# Designing a nanobody against a PemK/MazF family toxin

The target is a type II toxin-antitoxin system PemK/MazF family toxin from Synergistes jonesii.

Target sequence: MSPGDVCFGYFLQEEGEFFDKRPFLVLIAEPERVFAAKITTSPIRAYWGVRLNAGKQALSDGALQKESFINLSRVQWVRRSDIIRKIGTLKEDIYQSVLEKYKGL

Starting nanobody, numbered sequentially along the chain: EVQLVESGGGLVQAGGSLRLSCAASGSILSNSITRWYRQAPGKQRELVASILPGGLTFYVDSVKGRFTISRDNAENTLYLQMNSLKPEDTAVYYCWDRPMSEDGPDYWGQGTQVTVSS

All structures and binding outcomes here are computer predictions, not measurements.

## 1. L52H and R98K

With L52H in CDR2 and R98K in CDR3, predicted affinity increases. Binder Leu52 simply rested against target Tyr102. Histidine keeps that contact, extends it to target Lys103 and hydrogen bonds to the backbone of both, so a polar ring seems to suit this helix end. Binder Lys98 still touches target Tyr47 but lacks arginine's hydrogen bond. Contacts from binder Pro53 to target Phe35 and binder Glu102 to target Trp48 also fade.

Histidine is the likelier contributor, though it is not tested alone. This variant becomes the parent, the design on which further swaps are made.

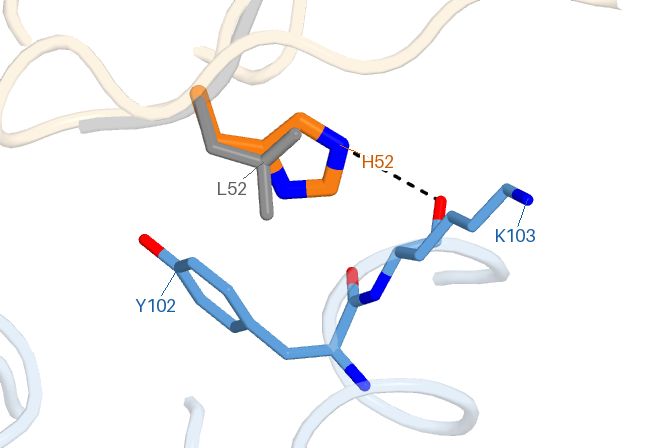
L52H beside target Tyr102 and Lys103, with the old side chain gray, the new one orange and target residues blue. Here and below, any dashes link polar atoms that lie close in one sampled model; some don't hold up in repeat predictions, and the text doesn't count them.

## 2. P53L and L56G

These CDR2 swaps, P53L and L56G, are expected to reduce affinity sharply, and the variant has no reliable binding pose. In the parent, binder Pro53 touches target Val75 and makes a backbone hydrogen bond to Tyr102, while binder Leu56 covers target Ile28 and Tyr102. Losing proline's rigidity, leucine's hydrophobic surface or both could be responsible.

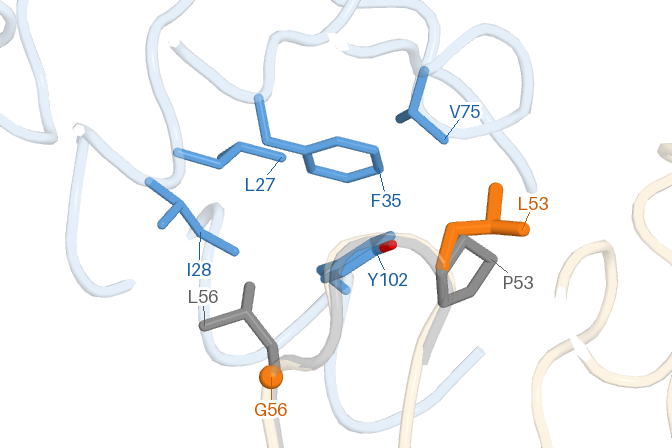
P53L and L56G laid onto the parent's pose, near target Ile28, Phe35, Val75 and Tyr102.

## 3. I33F, G54L and F58E

Computed binding goes down steeply with I33F, G54L and F58E, and no dependable complex emerges. In the parent, binder Ile33 meets target Leu105, binder Phe58 lies against target Lys103, and binder Gly54 grazes target Ile28, Phe35 and Trp77. The larger side chains at 33 and 54 may crowd the interface, while glutamate removes an aromatic surface.

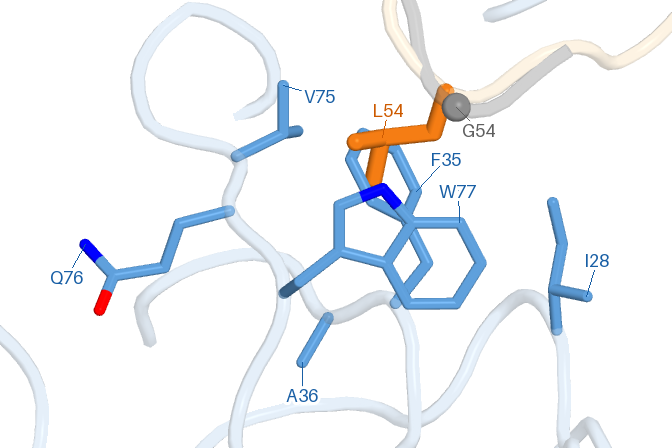
G54L laid onto the parent's pose, among target Ile28, Phe35, Val75 and Trp77.

## 4. F58Y and S101G

The predicted effect of F58Y with S101G is negative. Tyrosine adds only a hydroxyl, yet binder residue 58 loses its steady contact with target Lys103. In CDR3, where Ser101 only brushed target Trp48, binder Gly101 and Glu102 now form backbone hydrogen bonds to it. The lost aromatic contact may outweigh these gains.

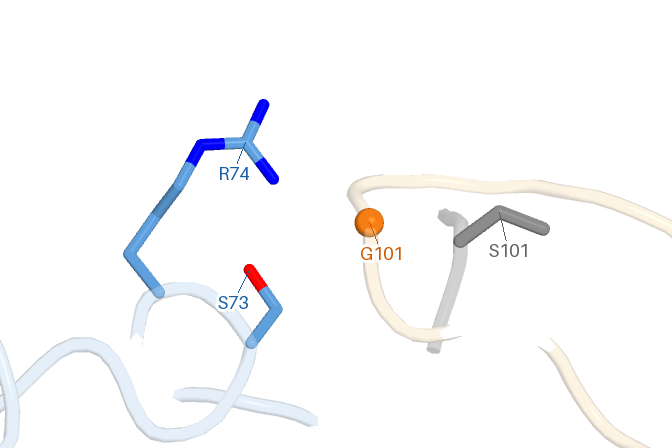
S101G with target Ser73 and Arg74.

## 5. G54D and E102I

Combining G54D and E102I greatly lowers predicted affinity and leaves the pose uncertain. Binder Glu102 had only a marginal contact with target Trp48. Aspartate at binder position 54 would bring a charge near the hydrophobic target residues Ile28, Phe35 and Trp77, a plausible but unproven cause.

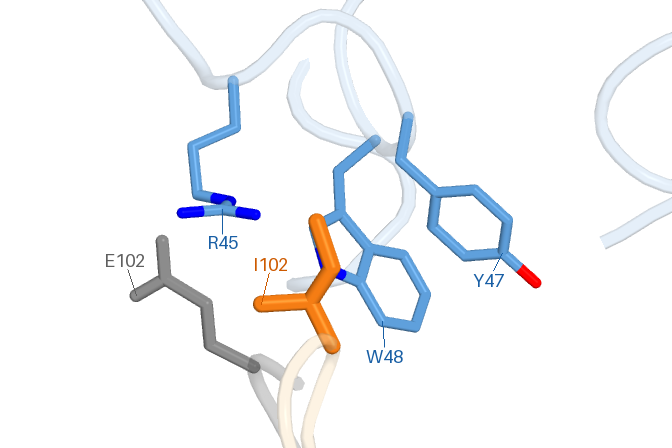
E102I laid onto the parent's pose, near target Arg45, Tyr47 and Trp48.

## 6. I33P, P53V and G54A

For I33P, P53V and G54A, the predicted effect is strongly negative. No pose can be trusted, so the fate of the contacts from binder position 33 to target Leu105 and from 53 to target Val75 and Tyr102 is unknown. Adding or removing proline and replacing glycine all change the backbone's options, so either CDR1 or CDR2 may be distorted.

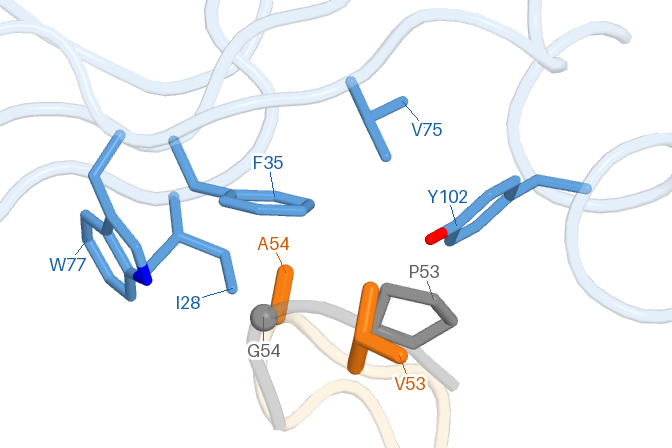
P53V and G54A laid onto the parent's pose, near target Phe35, Val75, Trp77 and Tyr102.

## 7. R35Y and G54R

R35Y with G54R is expected to reduce affinity severely, and the nanobody finds no convincing placement. In the parent, binder Arg35 hydrogen bonds to the backbone of target Lys103 and Leu105. Tyrosine lacks arginine's positive charge and multiple donors, and a long, charged side chain at binder position 54 may not fit where glycine did.

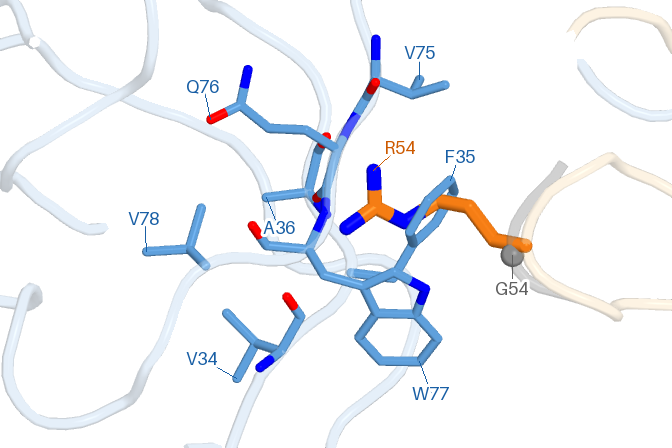
G54R laid onto the parent's pose, near target Phe35, Val75, Gln76 and Trp77.

## 8. P53N, K98R and S101R

Predicted affinity decreases with P53N, K98R and S101R. Binder Asn53 only skims target Val75 and Tyr102, losing proline's close fit and backbone hydrogen bond. Binder Arg98 regains its hydrogen bond to target Tyr47, and Arg101, like serine, hardly reaches target Trp48. Binder Leu56 and Phe58 pick up target Phe35 and Tyr102 respectively, but apparently not enough to compensate.

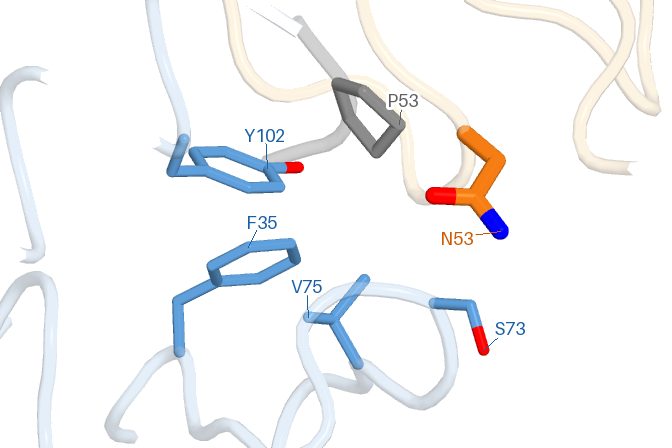
P53N with target Phe35, Ser73, Val75 and Tyr102.

## 9. P53N and F58W

When P53N is paired with F58W, computed binding goes down a long way and the pose becomes unreliable. Binder Asn53 was compatible with a pose in variant 8, which suggests that tryptophan fits poorly where binder Phe58 met target Lys103. The other CDR3 residues differ between the variants too, so this remains an inference.

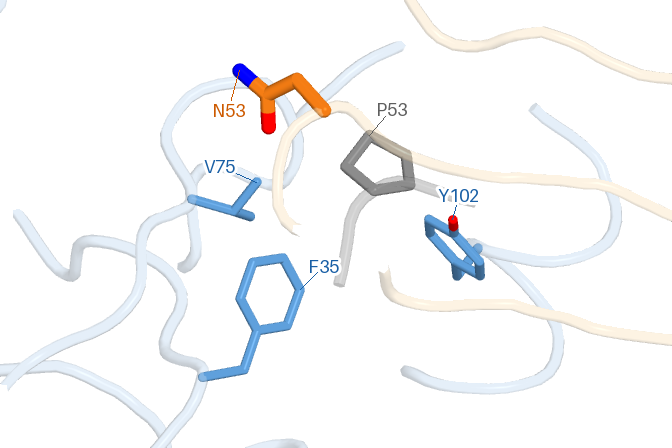
P53N near target Phe35, Val75 and Tyr102.

## 10. L56E and E102T

L56E and E102T bring a large decrease in predicted affinity, with no well-defined complex. Binder Glu102 contributed little direct contact, whereas Leu56 lay against target Ile28 and Tyr102. A carboxylate is a poor match for that hydrophobic surface and may be the greater problem.

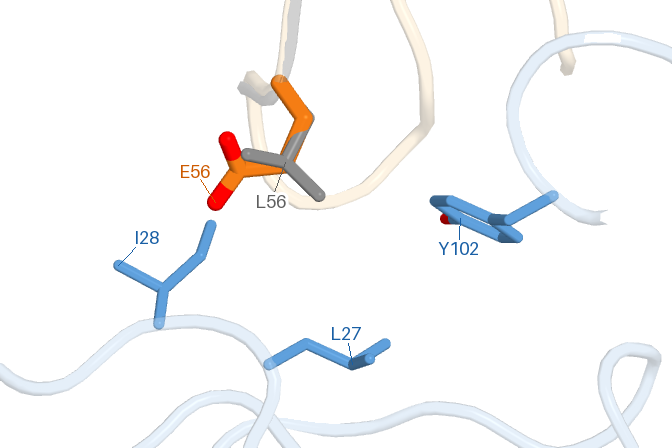
L56E laid onto the parent's pose, near target Leu27, Ile28 and Tyr102.

## 11. S101G and D103I

With S101G and D103I, computed binding is essentially unchanged, and the parent stays. Binder residue 103 trades its salt bridge to target Arg45 for nonpolar contact with target Tyr47 and Trp48, while binder Gly101 again bonds through its backbone to Trp48. The salt bridge thus appears replaceable. Glycine's tolerance here also points toward F58Y as the liability in variant 4.

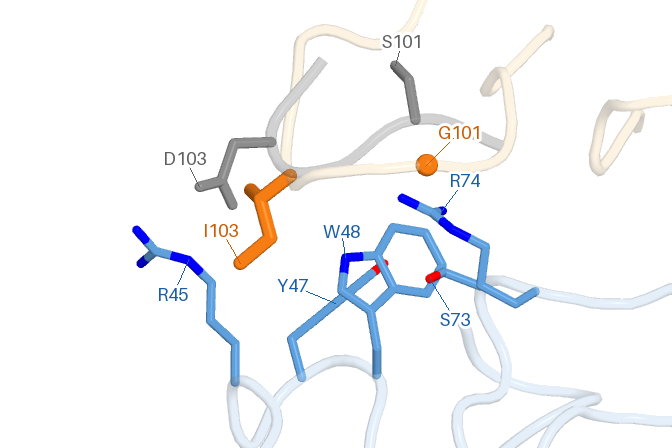
D103I and S101G with target Arg45, Tyr47, Trp48, Ser73 and Arg74.

## 12. G54S and K98S

The pair G54S and K98S is expected to reduce affinity markedly, and no credible pose remains. Serine is probably too short to reach target Tyr47 as binder Lys98 did. At binder position 54, even a small side chain may lack room or disfavor a turn that glycine permits.

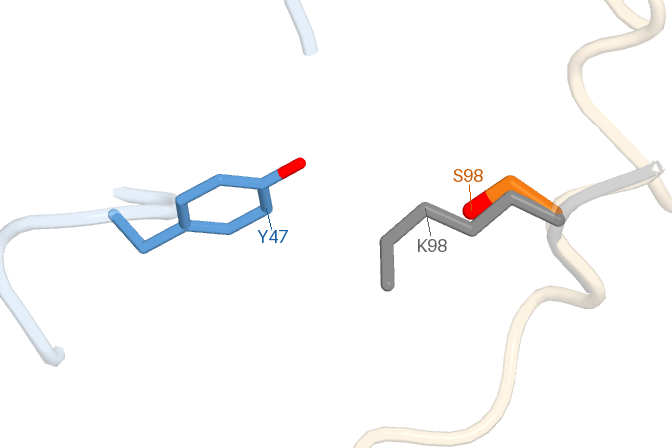
K98S laid onto the parent's pose, near target Tyr47.

## 13. W96Y and S101Y

Predicted affinity holds about level with W96Y and S101Y, which are not kept. Binder residue 96 loses a faint contact with target Leu105, and binder Tyr101 stays as peripheral to target Trp48 as serine was. Neither position seems to carry much of the interface.

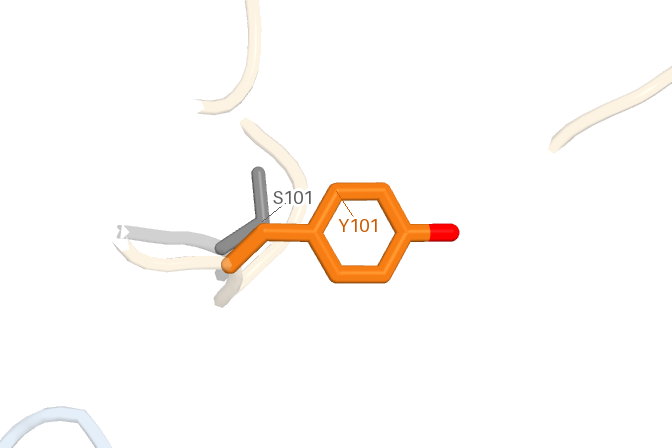
S101Y, with no target residue close enough to be drawn.

## 14. G54S, F58Y and E102I

Together, G54S, F58Y and E102I have a strongly negative predicted effect and yield no trustworthy pose. F58Y retained a pose in variant 4, so suspicion falls on binder position 54, next to target Phe35 and Trp77, or binder position 102, near target Trp48. Every variant replacing Gly54 has lost its pose, although always with other swaps present.

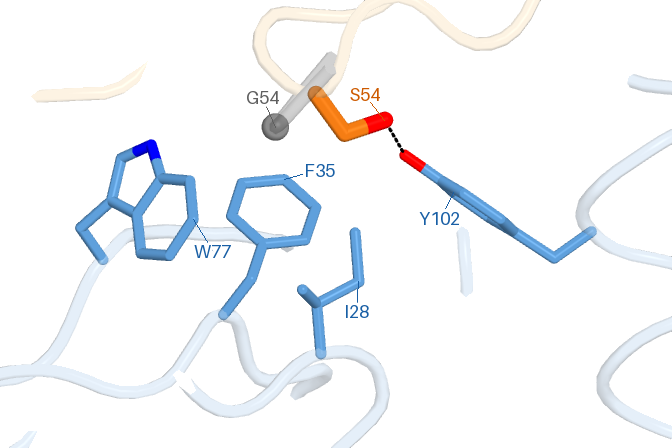
G54S near target Ile28, Phe35, Trp77 and Tyr102.

## 15. I33L and D103N

Computed binding goes down with I33L and D103N. Binder Leu33 keeps isoleucine's contact with target Leu105 and adds Trp48. Binder Asn103 replaces the salt bridge to target Arg45 with a neutral hydrogen bond, and the backbone of binder Glu102 also bonds to Arg45. Losing the charge may matter, but variant 11 tolerated that, so the contacts do not fully explain the decline.

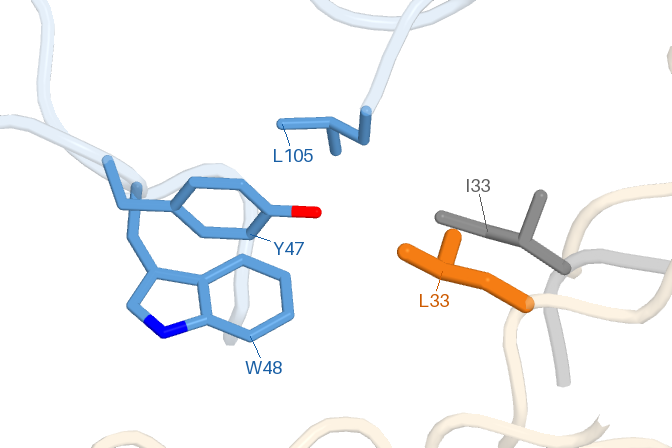
I33L with target Tyr47, Trp48 and Leu105.

## 16. M100Y and D106E

M100Y with D106E is expected to enhance affinity. Binder Met100 touched target Trp48 and Ser73. Tyrosine lies against target Trp48, Val75, Tyr102 and Leu105, and hydrogen bonds to the backbone of Leu72. A ring with a polar tip seems well suited to this largely hydrophobic site. Binder residue 106 has no stable contact before or after, making Tyr100 the probable, though not isolated, contributor.

Elsewhere, binder Phe58 gains target Tyr102, binder Glu102 gains target Tyr47, and binder Lys98 trades its close contact with Tyr47 for a hydrogen bond. Binder Asp103 loses its salt bridge to target Arg45. Both swaps pass into the new parent.

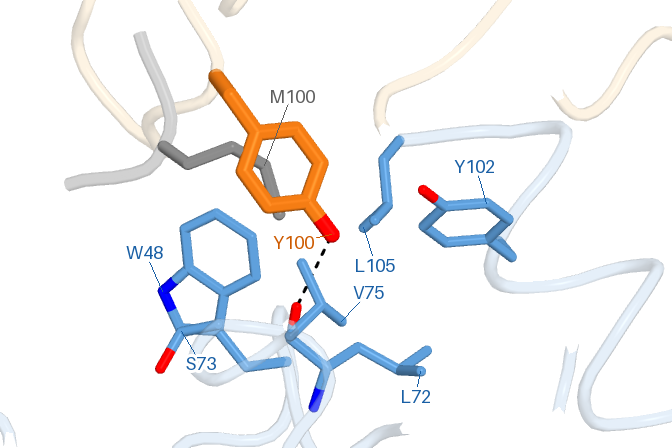
M100Y with target Trp48, Leu72, Ser73, Val75, Tyr102 and Leu105.

## 17. S32N, I33T and T34N

With the CDR1 swaps S32N, I33T and T34N, predicted affinity increases. Binder Thr33 is branched like isoleucine and still touches target Leu105, but adds a hydrogen bond to its backbone. Binder residues 32 and 34 make no steady contact before or after, though they could influence loop shape.

Binder His52 shifts a hydrogen bond from the backbone of target Lys103 to that of Leu105, and binder Phe58 reaches target Leu99. Binder Arg35 loses its bond to target Leu105, as does binder Lys98 to target Tyr47. All three swaps are kept, with the credit undivided.

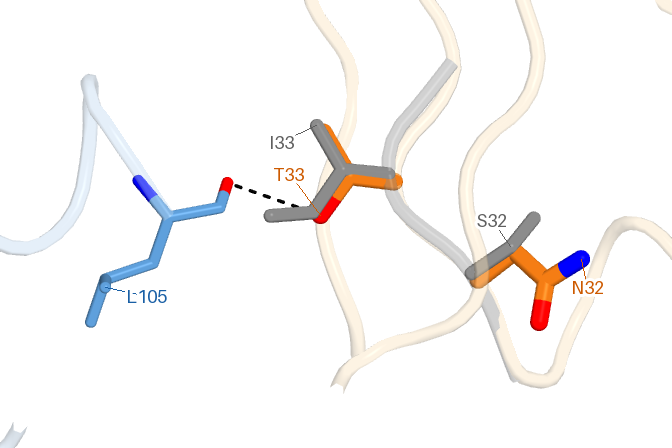
I33T and S32N with target Leu105.

## What this target wants from a binder

Variant 17 is the best design overall. It carries S32N, I33T, T34N, L52H, R98K, M100Y and D106E, and its predicted binding is far better than the starting nanobody's, with a confidently modelled interface.

Final sequence: EVQLVESGGGLVQAGGSLRLSCAASGSILSNNTNRWYRQAPGKQRELVASIHPGGLTFYVDSVKGRFTISRDNAENTLYLQMNSLKPEDTAVYYCWDKPYSEDGPEYWGQGTQVTVSS

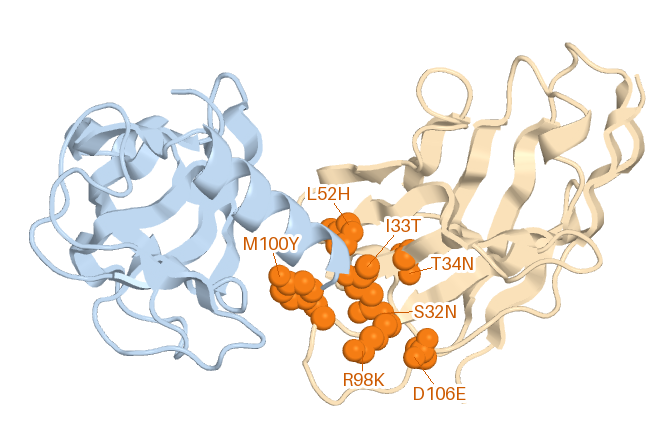
The final complex, with the target pale blue, the binder pale orange and side chains that differ from the start as orange spheres.

The predictions favor hydrogen bonding to the target's C-terminal backbone, from Tyr102 to Leu105. Binder Thr33, Arg35 and His52 supply suitable polar side chains, and Pro53 contributes through its backbone. Around them, the predictions favor hydrophobic cover: binder Leu56 against target Ile28 and Tyr102, and binder Phe58 against target Leu99, Tyr102 and Lys103.

In CDR3, the favored residue at 100 is an aromatic with a polar tip, bridging target Trp48, Tyr102 and Leu105 while bonding to the Leu72 backbone. Binder Glu102 finally pairs with target Arg45 and touches Tyr47, whereas binder position 101 appears permissive.

The predictions argue against replacing binder Pro53 or Gly54, shrinking or charging Leu56, or substituting Phe58 even with another aromatic. Because every swap was made alongside others, these preferences are patterns across variants and not isolated effects.